Q: The target is a DUF6892 domain-containing protein from Streptomycetaceae: MTAFRDFNFKLLVVEQLMYWDKTLTPEFSLREHMRARGVEDLDAYVEEKELEYTVLDEARAYFEALEIPAELLATVEELTFDGGHQAFMECAPVWDGEDDLFDVRSLDDLDLLPNLKLFTGARELTLTIPDAVEVLEARGIATR
The starting binder is: MDEKEKFRNYVERKAELAEKYPEVFLEVLAEARKGRYANMLLMIEDPEKFSPPIRAFIKELAR

A model of the two together, with the target as the first chain:
């Protein structure tokens, strides 16, 4: 089974496959997911539970349990890192990119992506992984 | 231009500028974190806090 070691790296793959390519289905919406669980007003829920700037447990559970077939992983030729990803907003509905919540902390999961050729936003990773560009390029992955 | 396309263009432009000015980009990123800016484009609203290279970077990114 394909198991990701870094949750935030998995979200980059989810962004590409689910929200950009739309080949990983169904599309996850935190608002709809919570509504199905009896939370009609997600904004009120977040405020009441003081969950601002956090990944909601329901979203973490969903994406951690999400199986991504090796066939789809093999289709990933590009990844992008940016704080504005939809996958991040579907995990932390009140978050604005100003901290390290979604920083990628390990590139070990590159082993799951045999056809990755380009990583855009690689230099944004260097606050947390100082040699991220070197690691990617050593594996033959172009960086921007 | 729809919002998804605008986002992709922004990310591509940021990546191009970071490649051209890698040392300036690291300073911009660190300053954005230090100042708790939700988006590095917001740094343009506090121009007196930042060096001319940082301001130029953000101005170019904002185009």
């Amino acid at each position: 089974m394909t198991a990701f070691r870094d949750f935030n790296f998995k979200l980059l793959v989810v962004e590409q496959l689910m929200y950009w390519d739309k080949t990983l289905t169904p599309e996850f919406s935190l608002r709809e997911h919570m509504r199905a669980r009896g939370v009609e007003d997600l904004d009120a829920y977040v405020e009441e539970k003081e969950l601002e700037y956090t990944v909601l447990d329901e979203a973490r559970a969903y994406f951690e349990a999400l199986e991504i077939p090796a066939e789809l992983l093999a289709t990933v030729e590009e990844l992008t890192f940016d704080g504005g990803h939809q996958a991040f907003m579907e995990c932390a509905p009140v978050w604005d990119g100003e901290d390290d919540l979604f920083d990628v902390r390990s590139l070990d999961d590159l082993d799951l992506l045999p056809n990755l050729k380009l990583f855009t936003g690689a230099r944004e990773l260097t606050l947390t992984i100082p040699d991220a560009v070197e690691v990617l390029e050593a594996r033959g992955i172009a960086t921007r | 231009m729809d919002e998804k396309e605008k986002f992709r263009n922004y990310v591509e432009r940021k990546a191009e500028l970071a490649e051209k000015y890698p040392e300036v980009f690291l300073e911009v990123l660190a300053e954005a974190r230090k100042g708790r800016y939700a988006n590095m484009l917001l740094m343009i609203e506090d121009p007196e806090k930042f060096s001319p290279p940082i301001r130029a970077f953000i101005k170019e990114l904002a185009r």

A: All structures and outcomes here are computed predictions, with nothing measured in a lab.

Q: Binder Arg8 rests on target Trp20, Phe25 on target Arg123 and Glu124, and Leu29 on target Glu124 and Leu127. Do p.Arg8Gly, p.Phe25Val and p.Leu29Phe together make the predicted association less stable?

A: Yes, it is predicted to be less stable, so the starting binder remains the reference, the design each candidate builds on and is compared with. No reliable bound arrangement emerges. Shortening two contacting side chains may cost packing, and glycine may loosen the first helix.

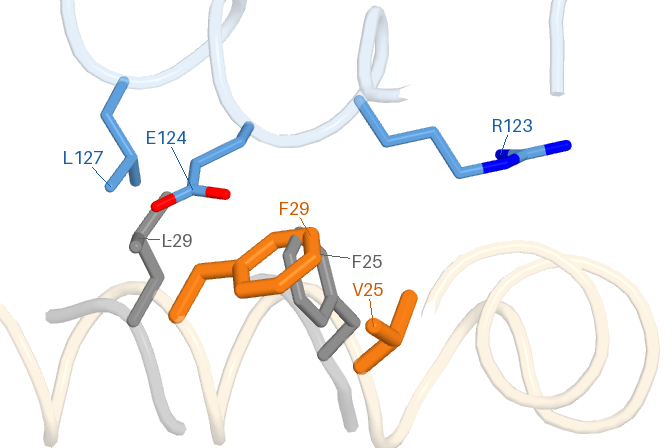
Mutations p.Leu29Phe and p.Phe25Val, with old side chains gray, new ones orange, and target Arg123, Glu124 and Leu127 blue. The close-ups each come from a single predicted structure, whose polar contacts are dashed; some don't hold up in repeat predictions, and the text doesn't count them.

Q: Binder Lys4, in the first helix, lies against target Trp20. Will p.Lys4Leu let the binder engage more strongly in the prediction?

A: Yes, modelled engagement is stronger, and Leu4 enters the reference. It still touches Trp20, while binder Lys14 loses its packing against target Glu124. Leucine probably suits the aromatic ring because it offers a wholly nonpolar side chain.

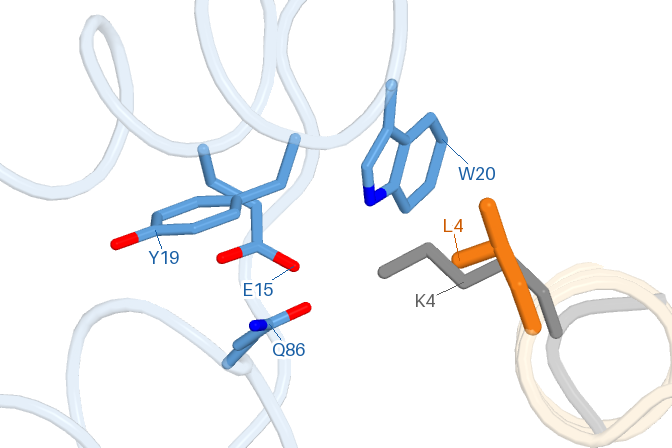
Mutation p.Lys4Leu beside target Glu15, Tyr19, Trp20 and Gln86.

Q: Binder Glu19 grazes target Arg123 and Arg144. Arg33 meets target Asp99, Asp100 and Leu127 and forms a salt bridge with Asp103, while Arg36 pairs with target Glu98. Are p.Glu19Gln, p.Arg33Lys and p.Arg36Lys predicted to be affinity-enhancing, affinity-reducing or affinity-neutral?

A: Affinity-reducing, as modelled, so the reference stands. Gln19 touches Arg144 and both lysines keep their salt bridges, but Lys33 loses Asp99 and Asp100. Charge alone may not replace arginine's broader contact, though no mutation is isolated.

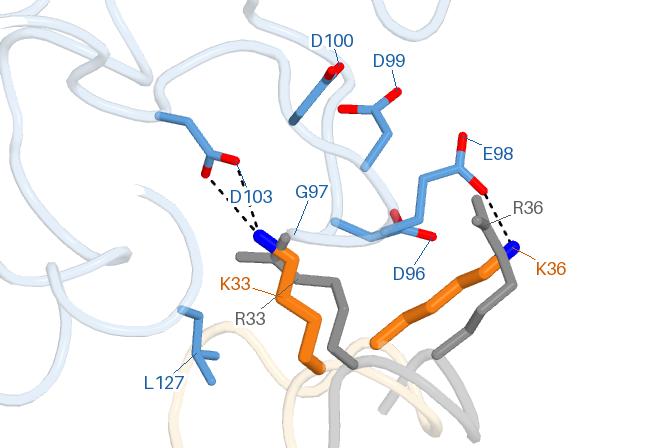
Mutations p.Arg33Lys and p.Arg36Lys near target Glu98, Asp99, Asp100 and Asp103.

Q: Binder Leu4 touches target Trp20; Phe7, target Trp20, Asp82, Gly84 and His85; Val11, target Asp82; and Leu29, target Glu124 and Leu127. Gain, loss or no change from p.Leu4Val, p.Phe7Ser, p.Val11Ser and p.Leu29Asp?

A: A large predicted loss, and the candidate is dropped. Its placement is uncertain, but it probably lacks too much nonpolar surface, and Asp29 may repel Glu124.

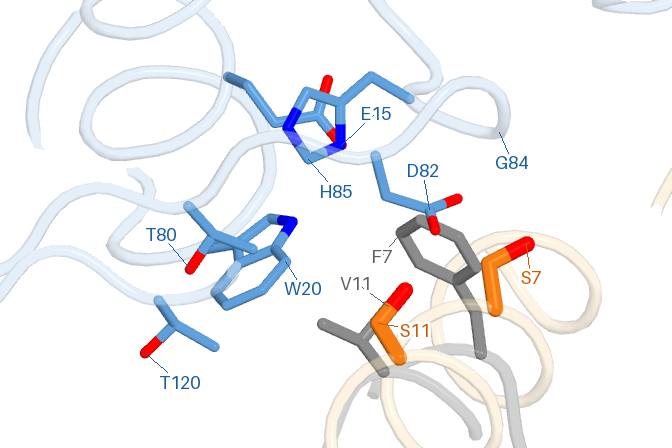
Mutations p.Phe7Ser and p.Val11Ser, overlaid on the earlier pose, near target Trp20, Asp82 and His85.

Q: Binder Lys14 bridges target Asp82 and Glu124, while Arg33 and Arg36 pair with target Asp103 and Glu98. Do p.Lys14Tyr, p.Arg33Tyr and p.Arg36Lys give a better, worse or equivalent binder?

A: A far worse binder in the prediction, so none is kept. The new contacts cannot be trusted, but removing two positive charges facing acidic residues is a plausible cause.

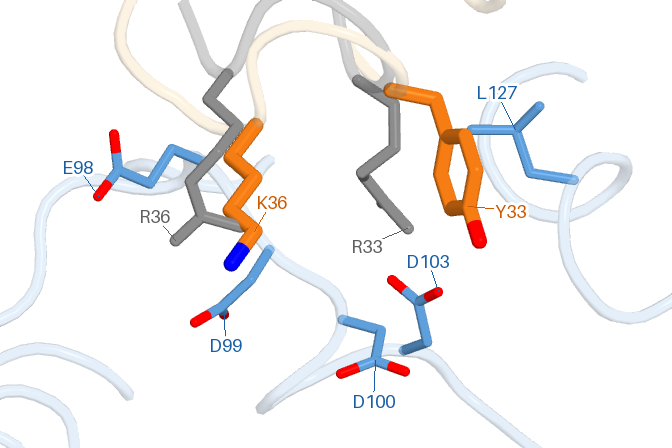
Mutations p.Arg33Tyr and p.Arg36Lys, overlaid on the earlier pose, near target Glu98, Asp103 and Leu127.

Q: Take those same salt-bridging binder residues, plus Leu29 against target Glu124 and Leu127. True or false: p.Lys14Arg, p.Leu29Phe, p.Arg33Gly and p.Arg36Glu change predicted binding very little.

A: False; predicted binding deteriorates sharply, and the reference holds. The binder finds no convincing position. Losing Arg33 and placing glutamate near target Glu98 probably spoil the charge match.

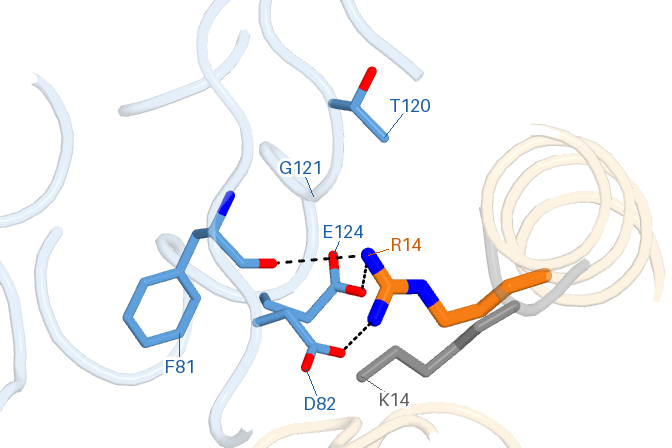
Mutation p.Lys14Arg near target Asp82, Thr120 and Glu124.

Q: Binder Arg8 touches target Trp20. Tyr10 only brushes target Asp82, Ala18 target Arg123, and Glu19 target Arg123 and Arg144. Do p.Arg8Val, p.Tyr10Glu, p.Ala18Gly and p.Glu19Ile destabilise the modelled association?

A: Yes, it is predicted to be much less stable, and they are discarded. There is no dependable structure to explain this, though valine and glycine may weaken the helix, and Glu10 may repel Asp82.

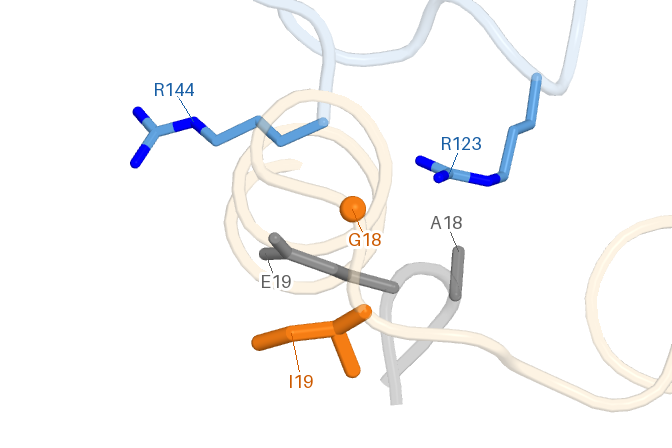
Mutations p.Glu19Ile and p.Ala18Gly, overlaid on the earlier pose, beside target Arg123 and Arg144.

Q: Binder Phe7 sits among target Trp20, Asp82, Gly84 and His85. In the binder's loop, Arg36 pairs with target Glu98 and Ala38 touches target Asp96. Will p.Phe7Tyr, p.Arg36His and p.Ala38Val strengthen predicted engagement?

A: Yes, it is computed to be stronger, and all three join the reference. Tyr7 keeps the ring's contacts and adds hydrogen bonds to Asp82 and to the side chain and backbone of His85. His36 touches Glu98 without a salt bridge. Val38 meets target Gly83 and Gly97 and forms a backbone-to-backbone hydrogen bond with Asp96. The added bonds and packing probably help, but the credit cannot be divided.

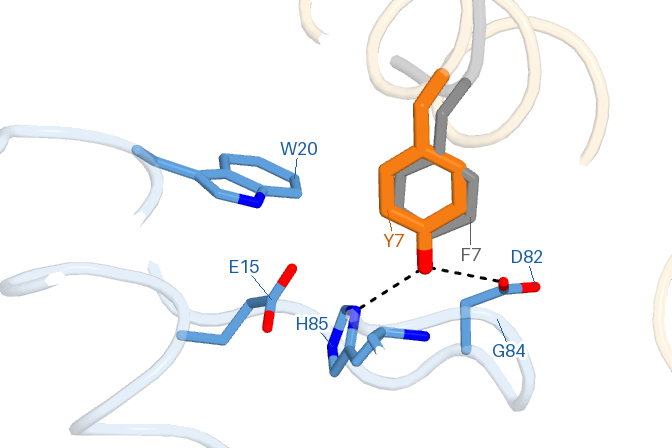
Mutation p.Phe7Tyr among target Trp20, Asp82, Gly84 and His85.

Q: Binder Leu26, in the second helix, skims target Arg123 and Thr126. Is p.Leu26Val expected to enhance affinity, reduce it or be neutral?

A: Predicted affinity is about the same, and Leu26 stays. Valine makes no lasting target contact, while binder Glu19 settles against Arg123. Position 26 seems peripheral.

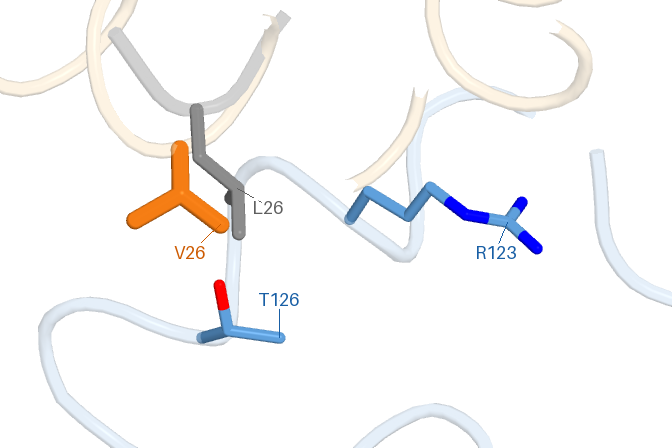
Mutation p.Leu26Val beside target Arg123 and Thr126.

Q: Besides that light contact from Leu26, binder Arg33 bonds to target Asp103 and the Asp99 backbone, His36 touches target Glu98, and Tyr37 grazes target Asp96. Gain, loss or no change from p.Leu26Val, p.Arg33His, p.His36Lys and p.Tyr37Arg?

A: A predicted loss, leaving the reference unchanged. The binder shifts: Arg37 takes over Asp103 and lies along target Glu98 to Asp100, His33 meets target Leu127, and Lys36 meets Asp99. Binder Phe25, Leu29 and Val38 lose target Glu124, Leu127 and Gly83, respectively. That disturbed packing may outweigh the contacts gained.

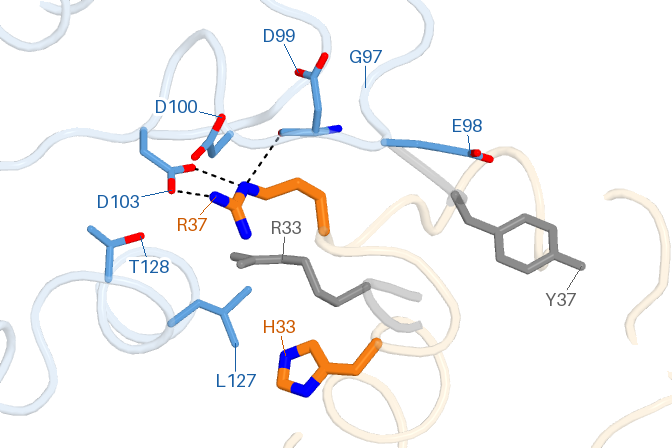
Mutations p.Arg33His and p.Tyr37Arg near target Asp99, Asp103 and Leu127, with the old binder overlaid on the new pose.

Q: With binder Arg33 holding target Asp99 and Asp103, how does p.Arg33Tyr alone rate: better, worse or equivalent?

A: A worse binder, as predicted, so Arg33 stays. Tyrosine rests against Asp99 but loses both the backbone hydrogen bond and the Asp103 salt bridge. This acidic loop appears to prefer a positive partner.

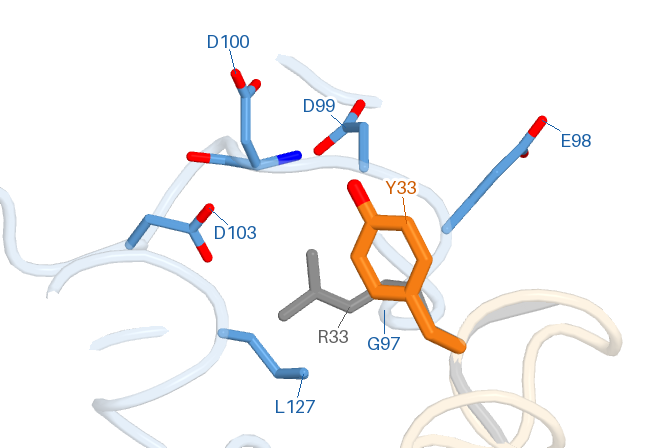
Mutation p.Arg33Tyr near target Asp99, Asp103 and Leu127.

Q: Binder Val11 touches target Thr80 and Asp82, Arg33 holds target Asp99 and Asp103, and Val38 meets target Gly83, Asp96 and Gly97. True or false: p.Val11Ile, p.Arg33Lys and p.Val38Ile change predicted binding very little.

A: True, and the reference is retained. Ile11 also reaches target Trp20, Lys33 keeps only Asp103, and Ile38 touches target Gly83, Trp95 and Asp96 without the backbone bond. These conservative changes may each be tolerated, or their effects may cancel.

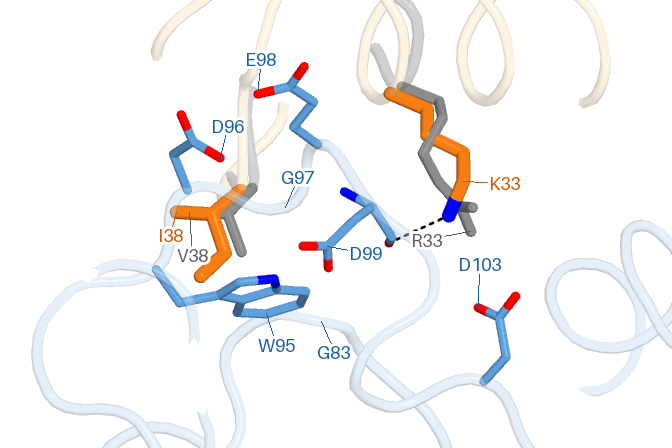
Mutations p.Val38Ile and p.Arg33Lys near target Gly83, Trp95, Asp96 and Asp103.

Q: Binder Tyr10 brushes target Asp82, Ala15 touches target Arg144, and Phe25 covers target Arg123 and Glu124. Do p.Tyr10Arg, p.Ala15Val and p.Phe25Arg make the computed association less stable?

A: Yes, far less stable in the prediction, so none carries forward. Val15 touches target Thr120 and Arg144, but neither new arginine finds a steady partner. The binder moves, losing contacts at its positions 29, 33 and 36. Removing the Phe25 ring or crowding position 15 could unseat it.

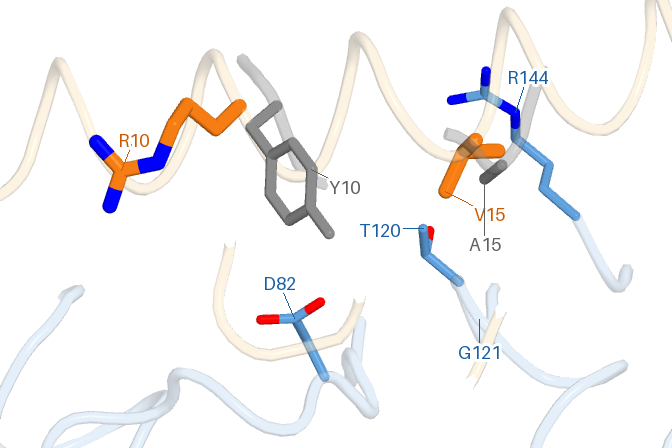
Mutations p.Ala15Val and p.Tyr10Arg near target Asp82, Thr120 and Arg144.

Q: Binder Val38 nestles against target Gly83 and Gly97 and bonds to the Asp96 backbone. Will p.Val38Thr make modelled engagement stronger?

A: No, it is predicted to be weaker, and valine stays. Threonine touches Asp96 but loses both glycines and the backbone bond, while binder Arg33 stops packing against target Asp99. Since threonine and valine are similar in shape, the added polarity is the likely problem.

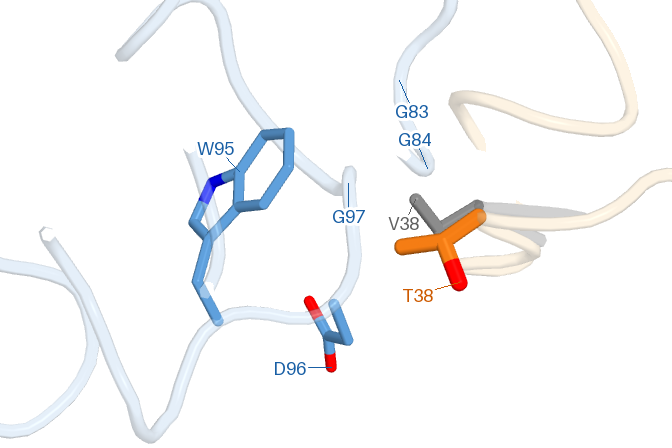
Mutation p.Val38Thr near target Gly83, Asp96 and Gly97.

Q: Alongside those Val38 contacts, binder Tyr7 bonds to target Asp82 and His85, Val11 touches target Thr80 and Asp82, and Ala15 meets target Arg144. Gain, loss or no change from p.Tyr7Arg, p.Val11Ile, p.Ala15Asp and p.Val38Ser?

A: A large computed loss, and the candidate is set aside. Arg7 forms salt bridges with target Glu15 and Asp82 but leaves target Trp20. Ile11 keeps its partners, Asp15 turns to target Thr120 and Gly121, and Ser38 bonds to target Glu98. Binder Glu12 loses its salt bridge to Arg144. The new polar contacts apparently cannot repay what is lost.

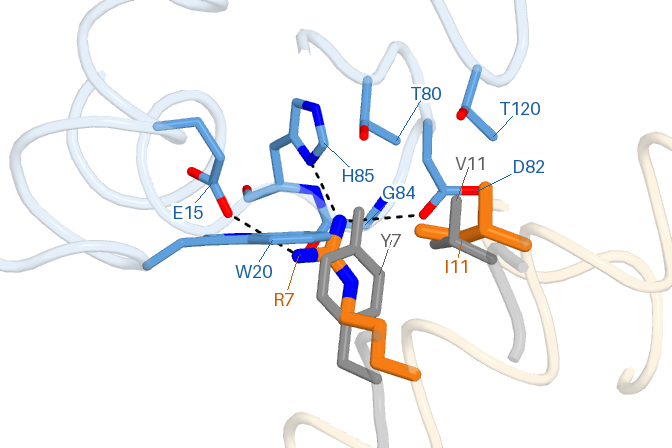
Mutations p.Tyr7Arg and p.Val11Ile near target Glu15, Trp20, Thr80 and Asp82.

Q: Binder Tyr7 sits among target Trp20, Asp82, Gly84 and His85, Leu29 touches target Glu124 and Leu127, Ala30 has no steady partner, and His36 meets target Glu98. Are p.Tyr7Lys, p.Leu29Ile, p.Ala30Glu and p.His36Arg expected to raise, lower or preserve affinity?

A: They lower predicted affinity, so the reference stands. Lys7 keeps Trp20 and pairs with Asp82, Ile29 keeps its contacts, and Glu30 grazes Leu127. Arg36 pairs with target Asp96, while binder Val38 loses target Gly83. Losing the ring or adding an acid near an acidic surface may contribute.

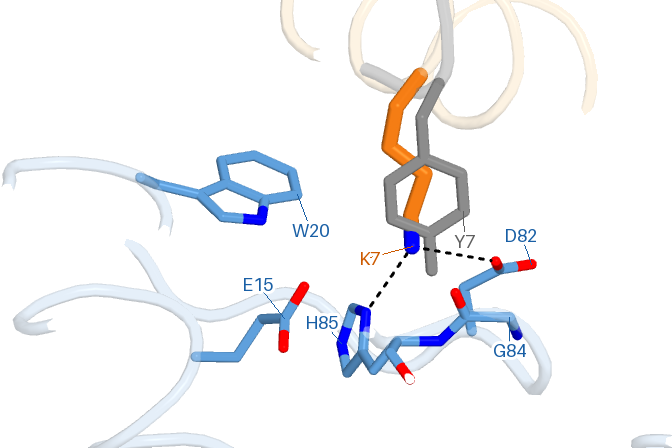
Mutation p.Tyr7Lys among target Trp20, Asp82, Gly84 and His85.

Q: Binder Glu19 lightly contacts target Arg123 and Arg144. Does p.Glu19Asn give a better, worse or equivalent binder?

A: Equivalent in the prediction, and it is not adopted. Asn19 hydrogen-bonds to Arg123 and touches Arg144, while binder Arg33 loses packing against target Asp99. The contacts do not clearly explain the lack of gain.

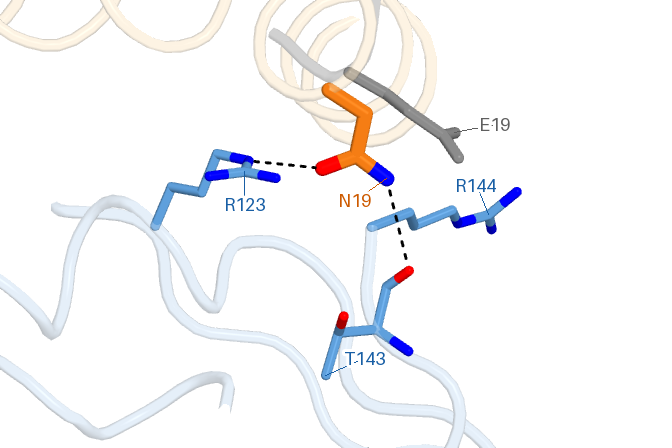
Mutation p.Glu19Asn beside target Arg123, Thr143 and Arg144.

Q: Binder Arg8 touches target Trp20, Val11 meets target Thr80 and Asp82, Glu19 skims target Arg123 and Arg144, and Ala30 lacks a steady contact. True or false: p.Arg8Lys, p.Val11Thr, p.Glu19Asp and p.Ala30Lys change predicted binding very little.

A: False; predicted binding improves, and this becomes the reference. Lys8 and Thr11 keep the same partners, Asp19 forms a salt bridge with Arg123, and Lys30 brushes target Leu127. Binder Pro22 now touches Arg123, while Arg33 loses packing against target Asp99. The salt bridge and added positive charge may help, though neither is tested alone.

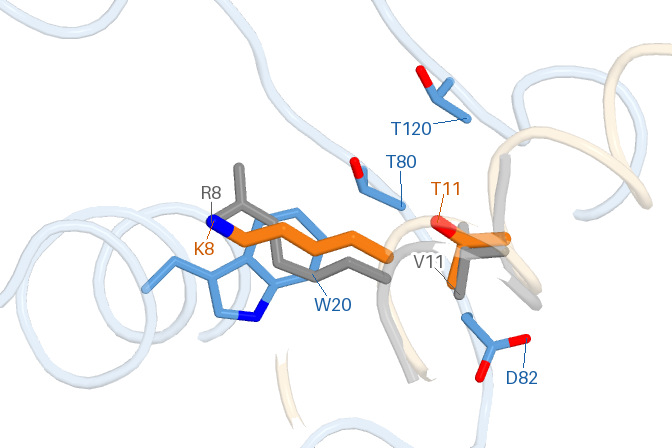
Mutations p.Val11Thr and p.Arg8Lys near target Trp20, Thr80 and Asp82.

Q: Which design is best overall?

A: The one carrying p.Lys4Leu, p.Phe7Tyr, p.Arg8Lys, p.Val11Thr, p.Glu19Asp, p.Ala30Lys, p.Arg36His and p.Ala38Val. It is predicted to bind far better than the start, with a confidently modelled interface: MDELEKYKNYTERKAELADKYPEVFLEVLKEARKGHYVNMLLMIEDPEKFSPPIRAFIKELAR

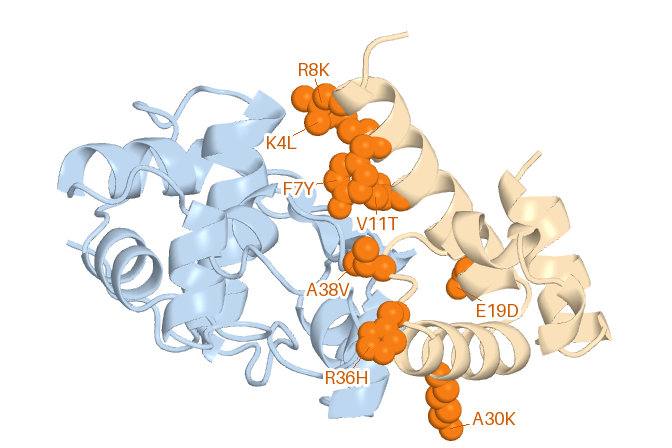
The whole complex, with the target pale blue, the binder pale orange and side chains that differ from the start as orange spheres.

Q: What does this target want from a binder?

A: On the binder's first helix, the predictions favor leucine at 4 against target Trp20, and tyrosine at 7, which combines ring packing with hydrogen bonds to target Asp82 and His85. Position 11 accepts valine, isoleucine or threonine in the combinations seen. The favored design also matches charges: binder Glu12 with target Arg144, Lys14 with target Asp82 and Glu124, and Asp19 with target Arg123.

Further along, they favor nonpolar Phe25 and Leu29 against the target helix bearing Arg123, Glu124 and Leu127, a positive side chain at 33 for target Asp103, and a nonpolar one such as valine at 38 beside target Gly83 and Gly97.

The clearest things to avoid are tyrosine at 33 and threonine at 38, each unfavorable alone. Combined mutations also argue, less directly, against removing the rings at 7 and 25, putting glycine in the helices, or facing the target's acidic patches with more acids.